Client: My target is an actinomycete Rieske (2Fe-2S) protein: MAWTDVASLDELWEGDVLEVIAGPDRVLVAHLPGGVLRAYQATCPHSEFPLVDGAIEDGVLTCAAHHWEFDLTTGESLNPSDCRLYRFPVRAAGERILVGIPSDGVRHYNRCRGGATASSAGGRFR

My starting design is a 92-residue minibinder: SDEEILAVYREQMALALARMPEVREKLATEEGHREVAREMLDDFLRALAPFGEVPETEKYIAIFIRHLEQALRNNAHRLRRELAREARRRGR

Computed backbone of the complex, before any changes:
């Protein structure tokens, strides 16, 4: 596990998302109510469109391409409901945001085409 | 100083976010969206003017633009959904 300093909390207000680079990975960081941080794959698992360009309402991100919806707390797709964003460890250290990049030799993103596409790092899509 | 620039950024972003309910109806059109974005960016640039064109002001201008655009996009999305929901209730 390699921890990468990717941004400051000044760059990511509560309710918003930010796309960052952490080593070899593009990562979407979400700042949720109550100071909660989440980190996910940066691209939509359906179309690979940047999730950062989506719209957010009540913790749900709607991808701009085909309007797939993702719960930012869990990473689960809501419409359609059988997909999930790959999730990275994330934490704050003072004003800095740190993302954990697994050193497991597998890709760190899920793909979905009307059915779940497994990522070995995610493990939950078969 | 860099600390003063950060303080201006924090204050101006908070003010912009606090104004979203007030300006939200303008976000129903692309023209209104552009008008709100220009106004809020101009307010920020005026607040930064005393510090000049230094790397730290340039940094926070880029950050402000990104966050503003996301906030406007989120509020426009919310408005669209609320209007659609209201229209369905009236049509029943």
């Amino acid at each position: 596990m390699a921890w990468t300093d990717v941004a400051s909390l000044d760059e990511l207000w509560e309710g918003d998302v930010l796309e960052v680079i952490a080593g070899p990975d593009r990562v979407l960081v979400a700042h949720l109510p109550g100071g909660v941080l989440r980190a996910y794959q940066a691209t939509c698992p359906h179309s690979e469109f940047p999730l950062v360009d989506g719209a957010i309402e009540d913790g749900v991100l709607t991808c701009a391409a085909h309007h797939w919806e993702f719960d930012l707390t869990t990473g689960e797709s809501l419409n359609p409901s059988d997909c999930r964003l790959y999730r990275f460890p994330v934490r704050a250290a003072g004003e800095r945001i740190l993302v954990g990049i697994p050193s497991d030799g597998v890709r760190h993103y899920n793909r979905c085409r009307g059915g779940a596409t497994a990522s070995s790092a995610g493990g939950r899509f078969r | 100083s860099d600390e003063e620039i950060l303080a201006v950024y924090r204050e101006q972003m908070a003010l912009a976010l606090a104004r979203m309910p007030e300006v939200r109806e303008k976000l129903a059109t692309e023209e209104g969206h552009r008008e709100v974005a220009r106004e809020m960016l101009d307010d920020f640039l005026r607040a930064l003017a005393p510090f000049g064109e230094v790397p730290e002001t340039e940094k926070y201008i880029a950050i402000f633009i990104r966050h503003l655009e996301q906030a406007l996009r989120n509020n426009a999305h919310r408005l669209r959904r609320e209007l659609a929901r209201e229209a369905r209730r009236r049509g029943r």

How does it sit?

Consultant: All structures and binding effects here are predictions, with no binder made or tested. The binder's first helix meets target Asp10 and Trp13. Its third runs from target Glu11 past Asp16 to the stretch from Val52 to Glu57, laying several arginines along an acidic surface.

Client: The first candidate combines p.Arg73Asn, p.Asn74Ile and p.Arg78Asp. Binder Arg73 hydrogen-bonds to the target backbone from Val52 to Gly54, Asn74 to that of Ile56, and Arg78 pairs with target Glu57. Does recognition improve?

Consultant: No, predicted recognition worsens greatly, and no reliable pose emerges. Lost hydrogen bonds and a negative charge facing Glu57 could both contribute.

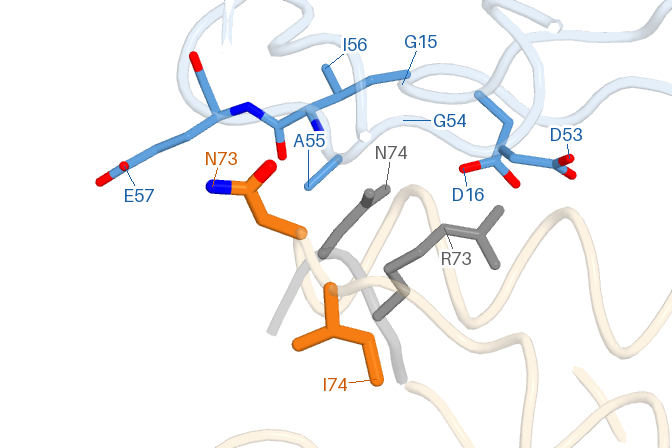
Binder p.Arg73Asn and p.Asn74Ile overlaid on the starting pose near target Asp53 to Glu57, with old side chains gray, new ones orange and target residues blue. The close-ups each come from a single predicted structure, whose polar contacts are dashed; the text follows the consensus of the predictions, so the two can differ.

Client: Binder Glu25, in the first helix, has no stable target contact. Could p.Glu25Asn give a tighter hold?

Consultant: No, the predicted hold is plainly looser. Asn25 makes no lasting contact either, so the contacts don't explain it.

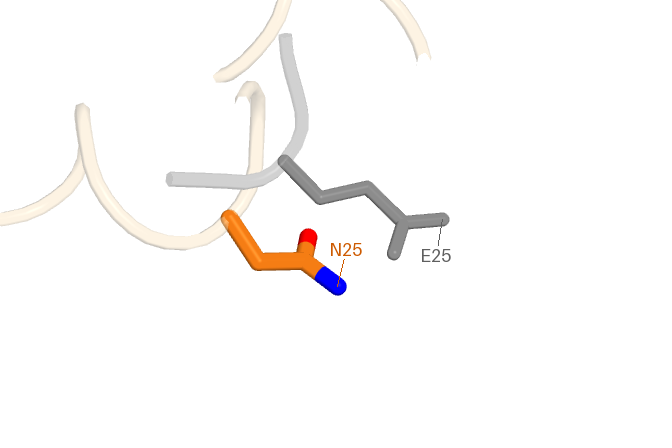
Binder p.Glu25Asn, with no target residue near enough to draw.

Client: Binder Ala14 grazes target Trp13. What's the binding verdict on p.Ala14Ser?

Consultant: Indifferent: no real change is predicted. Serine, also small, skims the ring just as lightly. The starting design remains the current lead.

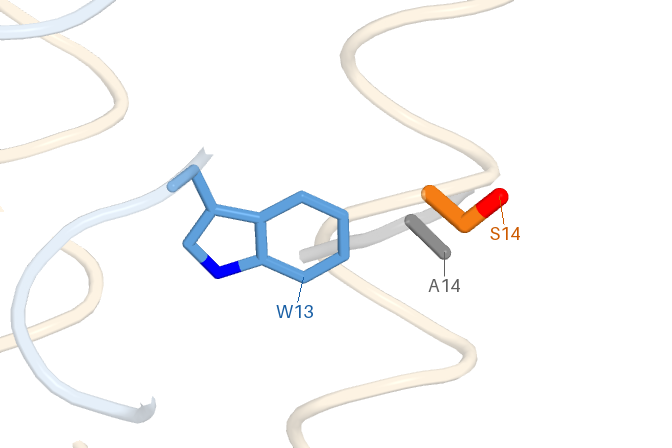
Binder p.Ala14Ser beside target Trp13.

Client: Binder Ile63 rests against target Glu11, while Arg73 and Asn74 bond to the target backbone. Do p.Ile63Val, p.Arg73Met and p.Asn74Phe improve recognition?

Consultant: No, it is predicted to be much worse, with no dependable placement. Methionine and phenylalanine side chains cannot donate those hydrogen bonds, a plausible cause.

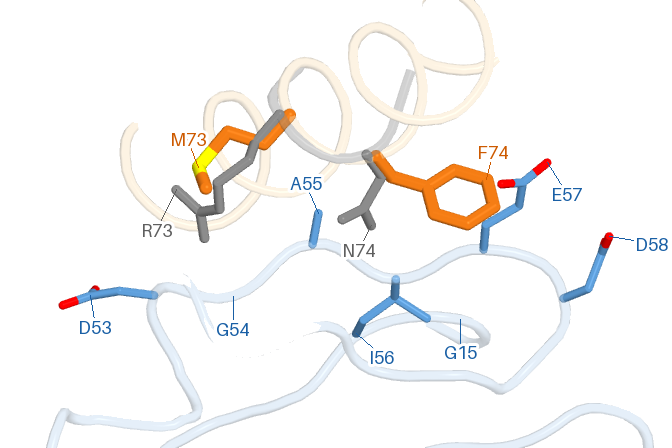
Binder p.Arg73Met and p.Asn74Phe overlaid on the starting pose near target Asp53 to Asp58.

Client: Binder Phe51 has no regular target contact, Arg66 bonds to the backbone of target Glu11, and His67 to those of Glu11 and Leu12. Could p.Phe51Leu, p.Arg66Ala and p.His67Val tighten the hold?

Consultant: No, the modelled hold is far looser and the pose uncertain. Removing two neighboring hydrogen-bond donors may unfasten this end of the helix.

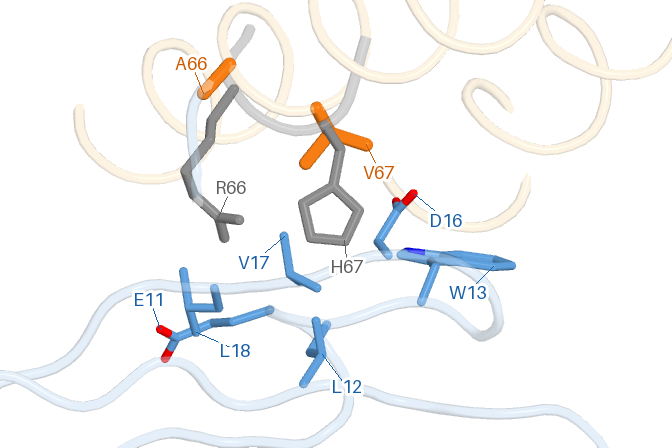
Binder p.Arg66Ala and p.His67Val overlaid on the starting pose near target Glu11, Leu12, Trp13 and Leu18.

Client: What's the verdict on p.Leu6Met, p.Ala14Gly and p.Arg73His? Binder Leu6 lies against target Asp10, Ala14 brushes Trp13, and Arg73 reaches the backbone around Asp53.

Consultant: Unfavorable: much weaker predicted binding, without a convincing pose. Histidine lacks arginine's reach and glycine tends to destabilize helices, so either might matter.

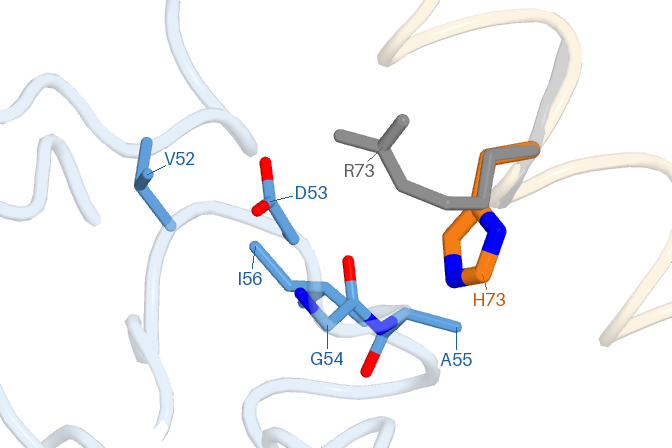
Binder p.Arg73His overlaid on the starting pose near target Val52 to Ile56.

Client: Binder Met13 leans on target Trp13, Ala14 skims it, and Arg78 pairs with Glu57. Do p.Met13Ile, p.Ala14Val and p.Arg78Ile improve recognition?

Consultant: No, computed recognition falls sharply and the placement is unresolved. Arg78's charge is gone, and all three replacements branch close to the backbone, which may strain the helices.

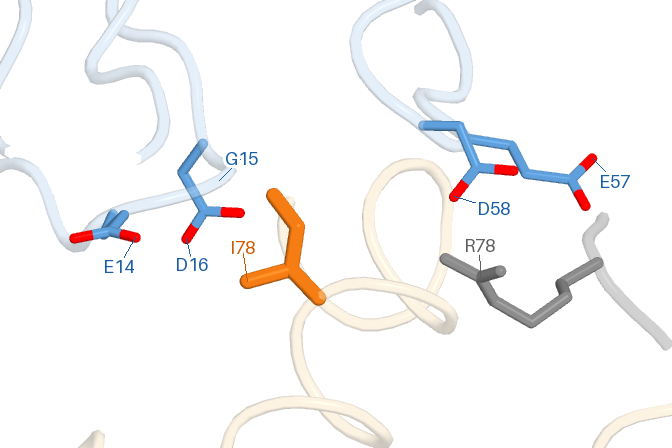
Binder p.Arg78Ile overlaid on the starting pose near target Asp16, Glu57 and Asp58.

Client: Binder Arg10 forms a salt bridge with target Asp10, Leu17 contacts Trp13, and Arg73 bonds around Asp53. Could p.Arg10His, p.Leu17Val and p.Arg73Leu give a tighter hold?

Consultant: No, a far looser hold is expected, with no trustworthy pose. Giving up two positive charges on this acidic face probably hurts.

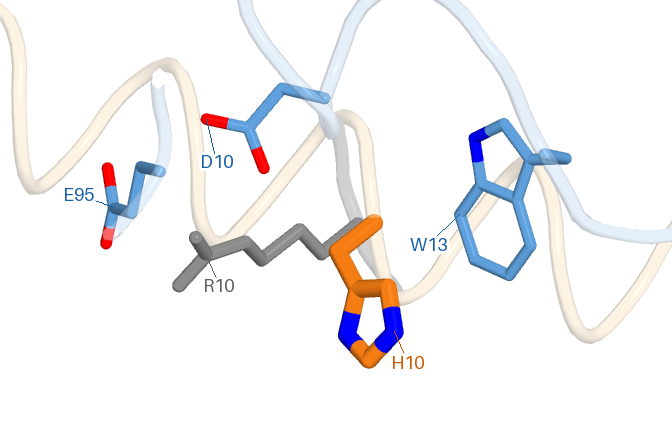
Binder p.Arg10His overlaid on the starting pose near target Asp10, Trp13 and Glu95.

Client: What about p.Met13Arg, p.Leu15Lys and p.His77Leu? Binder Met13 touches target Trp13, Leu15 has no consistent target contact, and His77 sits on Ala55 and Thr62.

Consultant: Favorable: stronger predicted binding, making this the current lead. Arg13 stays against target Trp13 and adds a salt bridge to Asp10, Leu77 meets Glu57, and Lys15 finds no steady partner. Binder Phe64 also gains contact with Trp13, though Arg66 and Arg73 lose some backbone bonds. Arginine seems apt, offering a long stem for the ring and a charge for the acid, but no single mutation can take the credit.

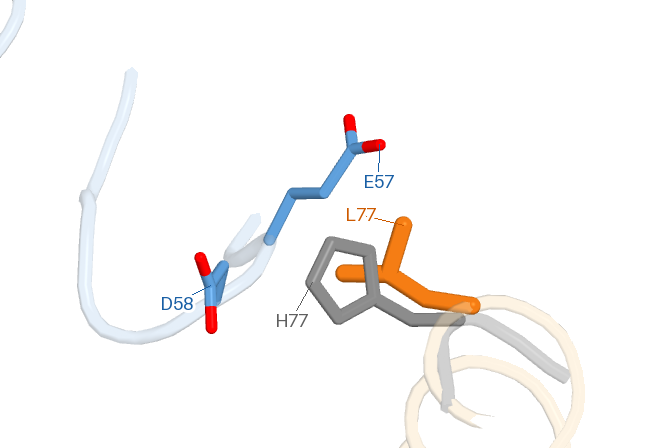
Binder p.His77Leu near target Glu57 and Asp58, with the old binder overlaid on the new pose.

Client: In the current lead, binder Lys59 forms a salt bridge with target Glu11. Does p.Lys59Glu improve recognition?

Consultant: No, predicted recognition is far worse, and no clear pose remains. This lone mutation probably turns attraction to Glu11 into repulsion.

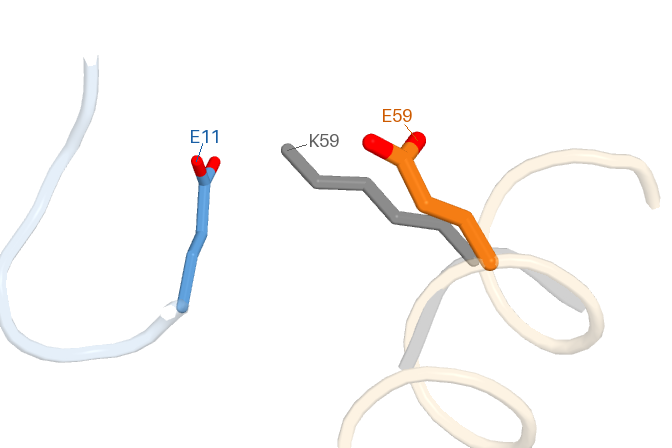
Binder p.Lys59Glu overlaid on the current lead's pose beside target Glu11.

Client: Binder Leu17 nestles against target Trp13. Could p.Leu17Gln give a tighter hold?

Consultant: Yes, the modelled hold is tighter, and this becomes the current lead. Gln17 only brushes target Trp13 and Glu14. Binder Arg66 regains its bond to the backbone of target Glu11, and Arg73 those to Val52 and Gly54, while backbone bonds from Arg66 to Val17 and His67 to Glu11 disappear. A polar residue may suit this rim and let the binder settle differently.

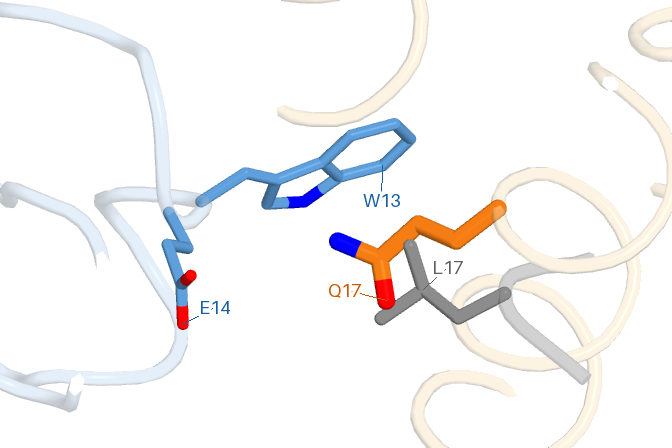
Binder p.Leu17Gln beside target Trp13 and Glu14.

Client: Binder Arg81 pairs with target Glu57 and Glu69 and hydrogen-bonds to Thr62. What's the verdict on p.Arg81Pro?

Consultant: Unfavorable: far weaker predicted binding and no credible pose. Proline can make none of those bonds and probably disrupts the third helix too.

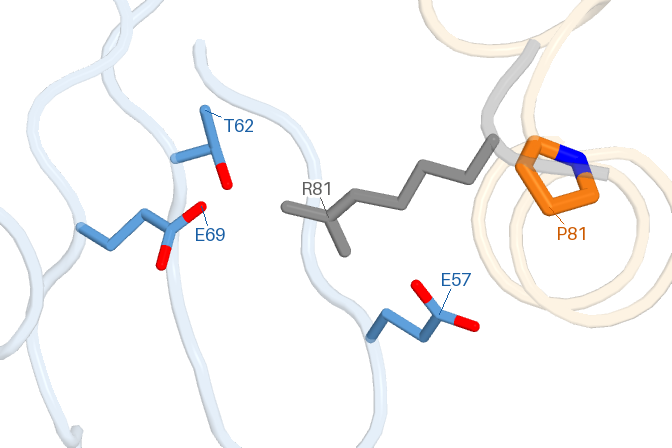
Binder p.Arg81Pro overlaid on the current lead's pose near target Glu57, Thr62 and Glu69.

Client: Binder Arg13 contacts target Asp10 and Trp13, His67 bonds to Asp16 and the Trp13 backbone, and Arg73 to the Val52 and Gly54 backbone. Do p.Arg13Met, p.His67Trp and p.Arg73Tyr improve recognition?

Consultant: No, modelled recognition drops steeply, leaving the pose in doubt. Two positive charges vanish, and tryptophan may be too bulky for histidine's niche.

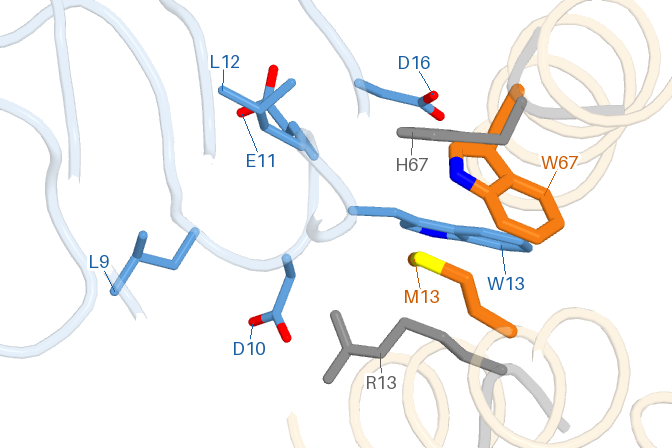
Binder p.Arg13Met and p.His67Trp overlaid on the current lead's pose near target Asp10, Trp13 and Asp16.

Client: Could p.His67Gln, p.Asn74Asp and p.Leu77His tighten the hold? Binder His67 sits among target Leu12, Trp13 and Asp16, Asn74 bonds to the Ile56 backbone, and Leu77 now rests on Ala55.

Consultant: No, the predicted hold is much looser. Gln67 bonds to target Trp13 and the Glu11 backbone but leaves Asp16, while His77 still touches Ala55. Asp74 keeps the Ile56 contact yet sits close to target Asp16, where like charges may repel.

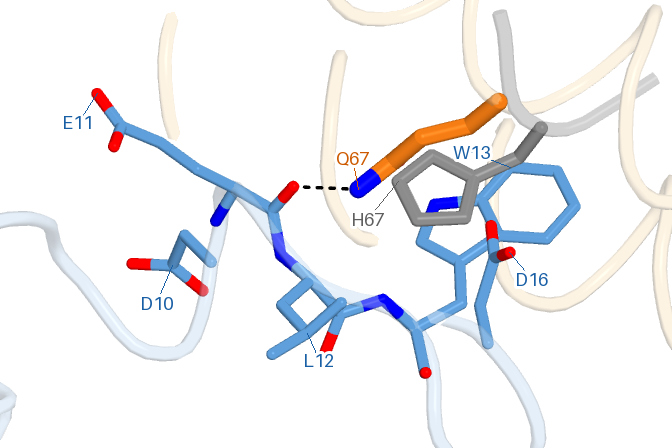
Binder p.His67Gln near target Glu11, Leu12, Trp13 and Asp16.

Client: Binder Arg13 pairs with target Asp10, Ala16 touches Trp13, and Arg66 contacts Leu18 and the Glu11 backbone. What's the verdict on p.Arg13Phe, p.Ala16Ser and p.Arg66Ile?

Consultant: Unfavorable: much weaker computed binding, with no settled pose. The replacements for both arginines can pack but cannot make their polar bonds, a likely cost.

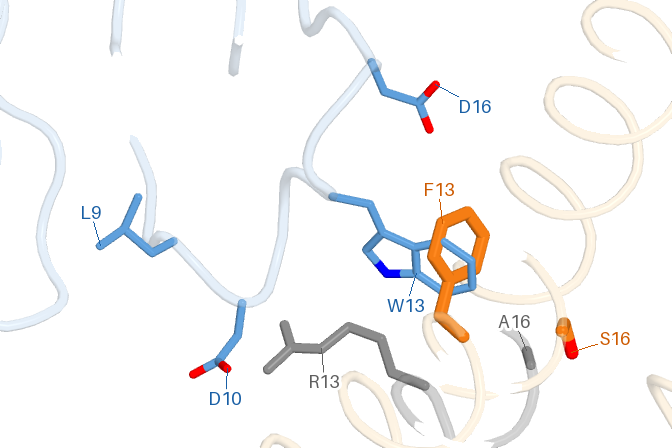
Binder p.Arg13Phe and p.Ala16Ser overlaid on the current lead's pose near target Asp10, Trp13 and Asp16.

Client: Does p.Asn74Asp alone improve recognition? Binder Asn74 lies against target Ile56 and bonds to its backbone.

Consultant: No, predicted recognition worsens greatly. Asp74 keeps both contacts, so they don't explain it. I suspect the negative charge among the target's acids, which may also have hurt the earlier candidate carrying this mutation.

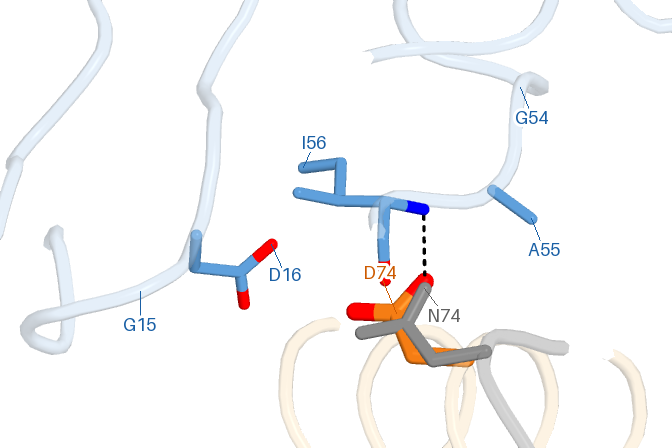
Binder p.Asn74Asp near target Asp16 and Gly54 to Ile56.

Client: Binder Arg13 spans target Asp10 and Trp13, His67 bonds to Trp13 and Asp16, and Leu77 touches Ala55. Could p.Arg13Met, p.His67Met and p.Leu77Lys give a tighter hold?

Consultant: No, the expected hold is far looser, and the placement unreliable. The methionines give up a salt bridge and hydrogen bonds, and lysine may suit the small, nonpolar Ala55 poorly.

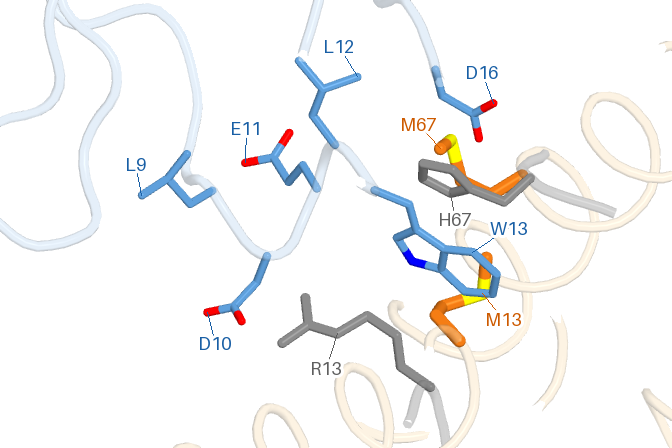
Binder p.Arg13Met and p.His67Met overlaid on the current lead's pose near target Asp10, Trp13 and Asp16.

Client: What's the verdict on p.Arg73Lys, p.Asn74Glu and p.Arg80Gln? Binder Arg73 and Asn74 bond to the backbone of target Val52, Gly54 and Ile56, and Arg80 grazes the target's own His67.

Consultant: Unfavorable: far weaker predicted binding, with no firm pose. Lysine keeps the charge but lacks arginine's forked hydrogen-bonding tip, and an acid at 74 may again be unwelcome.

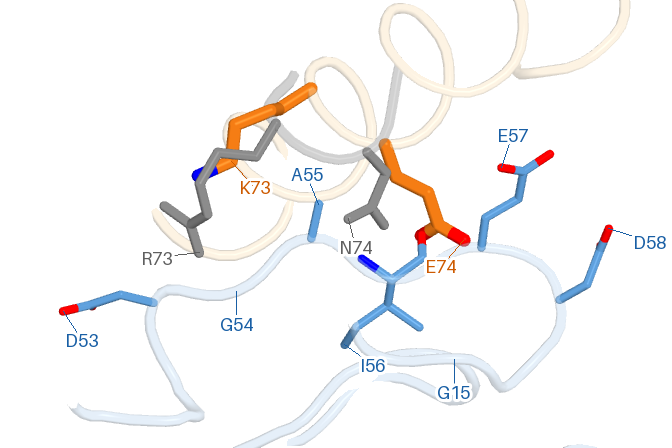
Binder p.Arg73Lys and p.Asn74Glu near target Asp53 to Asp58.

Client: Binder Leu6 now only skims target Asp10, Gly32 in the second helix has no steady target contact, and Leu77 rests on Ala55. Do p.Leu6Arg, p.Gly32Ala and p.Leu77Phe improve recognition?

Consultant: Yes, predicted recognition improves, and this becomes the current lead. Phe77 covers target Ala55 and Thr62, Arg6 merely brushes Asp10, and Ala32 stays off the interface. Binder Gln17 settles onto Trp13 and Arg24 gains a salt bridge to Glu57, while Arg81 loses its bond to Thr62. Broader ring packing, added positive charge and a steadier helix could each help.

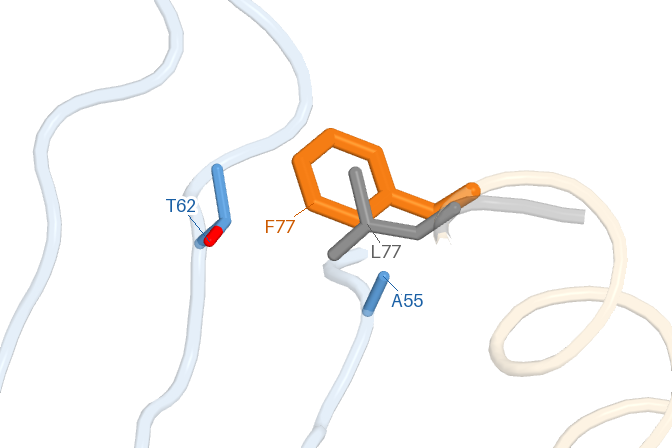
Binder p.Leu77Phe beside target Ala55 and Thr62.

Client: Which design is best overall?

Consultant: That one, with a confidently modelled interface and far better predicted binding than the start. It carries p.Leu6Arg, p.Met13Arg, p.Leu15Lys, p.Leu17Gln, p.Gly32Ala and p.His77Phe: SDEEIRAVYREQRAKAQARMPEVREKLATEEAHREVAREMLDDFLRALAPFGEVPETEKYIAIFIRHLEQALRNNAFRLRRELAREARRRGR

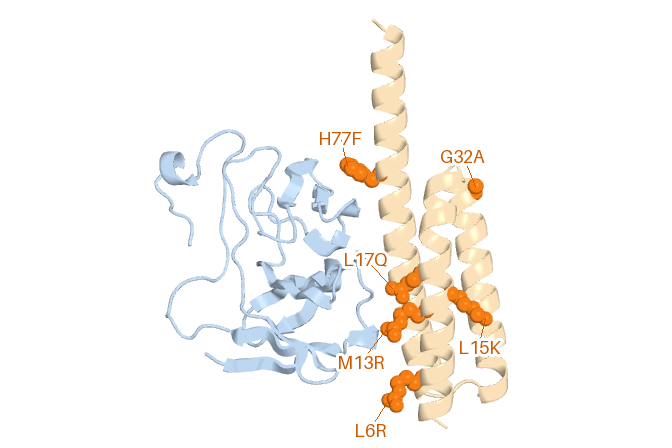
The whole final complex, with the target pale blue, the binder pale orange and side chains differing from the start as orange spheres.

Client: What does this target want from a binder?

Consultant: The predictions favor positive charge facing its acids: binder Arg10 and Arg13 at target Asp10, Arg24 at Glu57 and Asp58, and Arg81 at Glu57 and Glu69. They favor enclosing target Trp13 with binder Tyr9, Arg13, Ala16, Met20, Phe64 and His67, with glutamine preferred to leucine at 17. Along the third helix, they favor hydrogen-bond donors that reach the target backbone, namely Arg66, His67, Gln70, Arg73 and Asn74, and a ring at 77 over target Ala55 and Thr62. The case for Arg13, Arg66, His67, Arg73 and Phe77 rests on contacts and combined mutations. Single mutations argue more directly against acids at binder positions 59 and 74, proline at 81 and, despite its lack of steady target contact, asparagine at 25.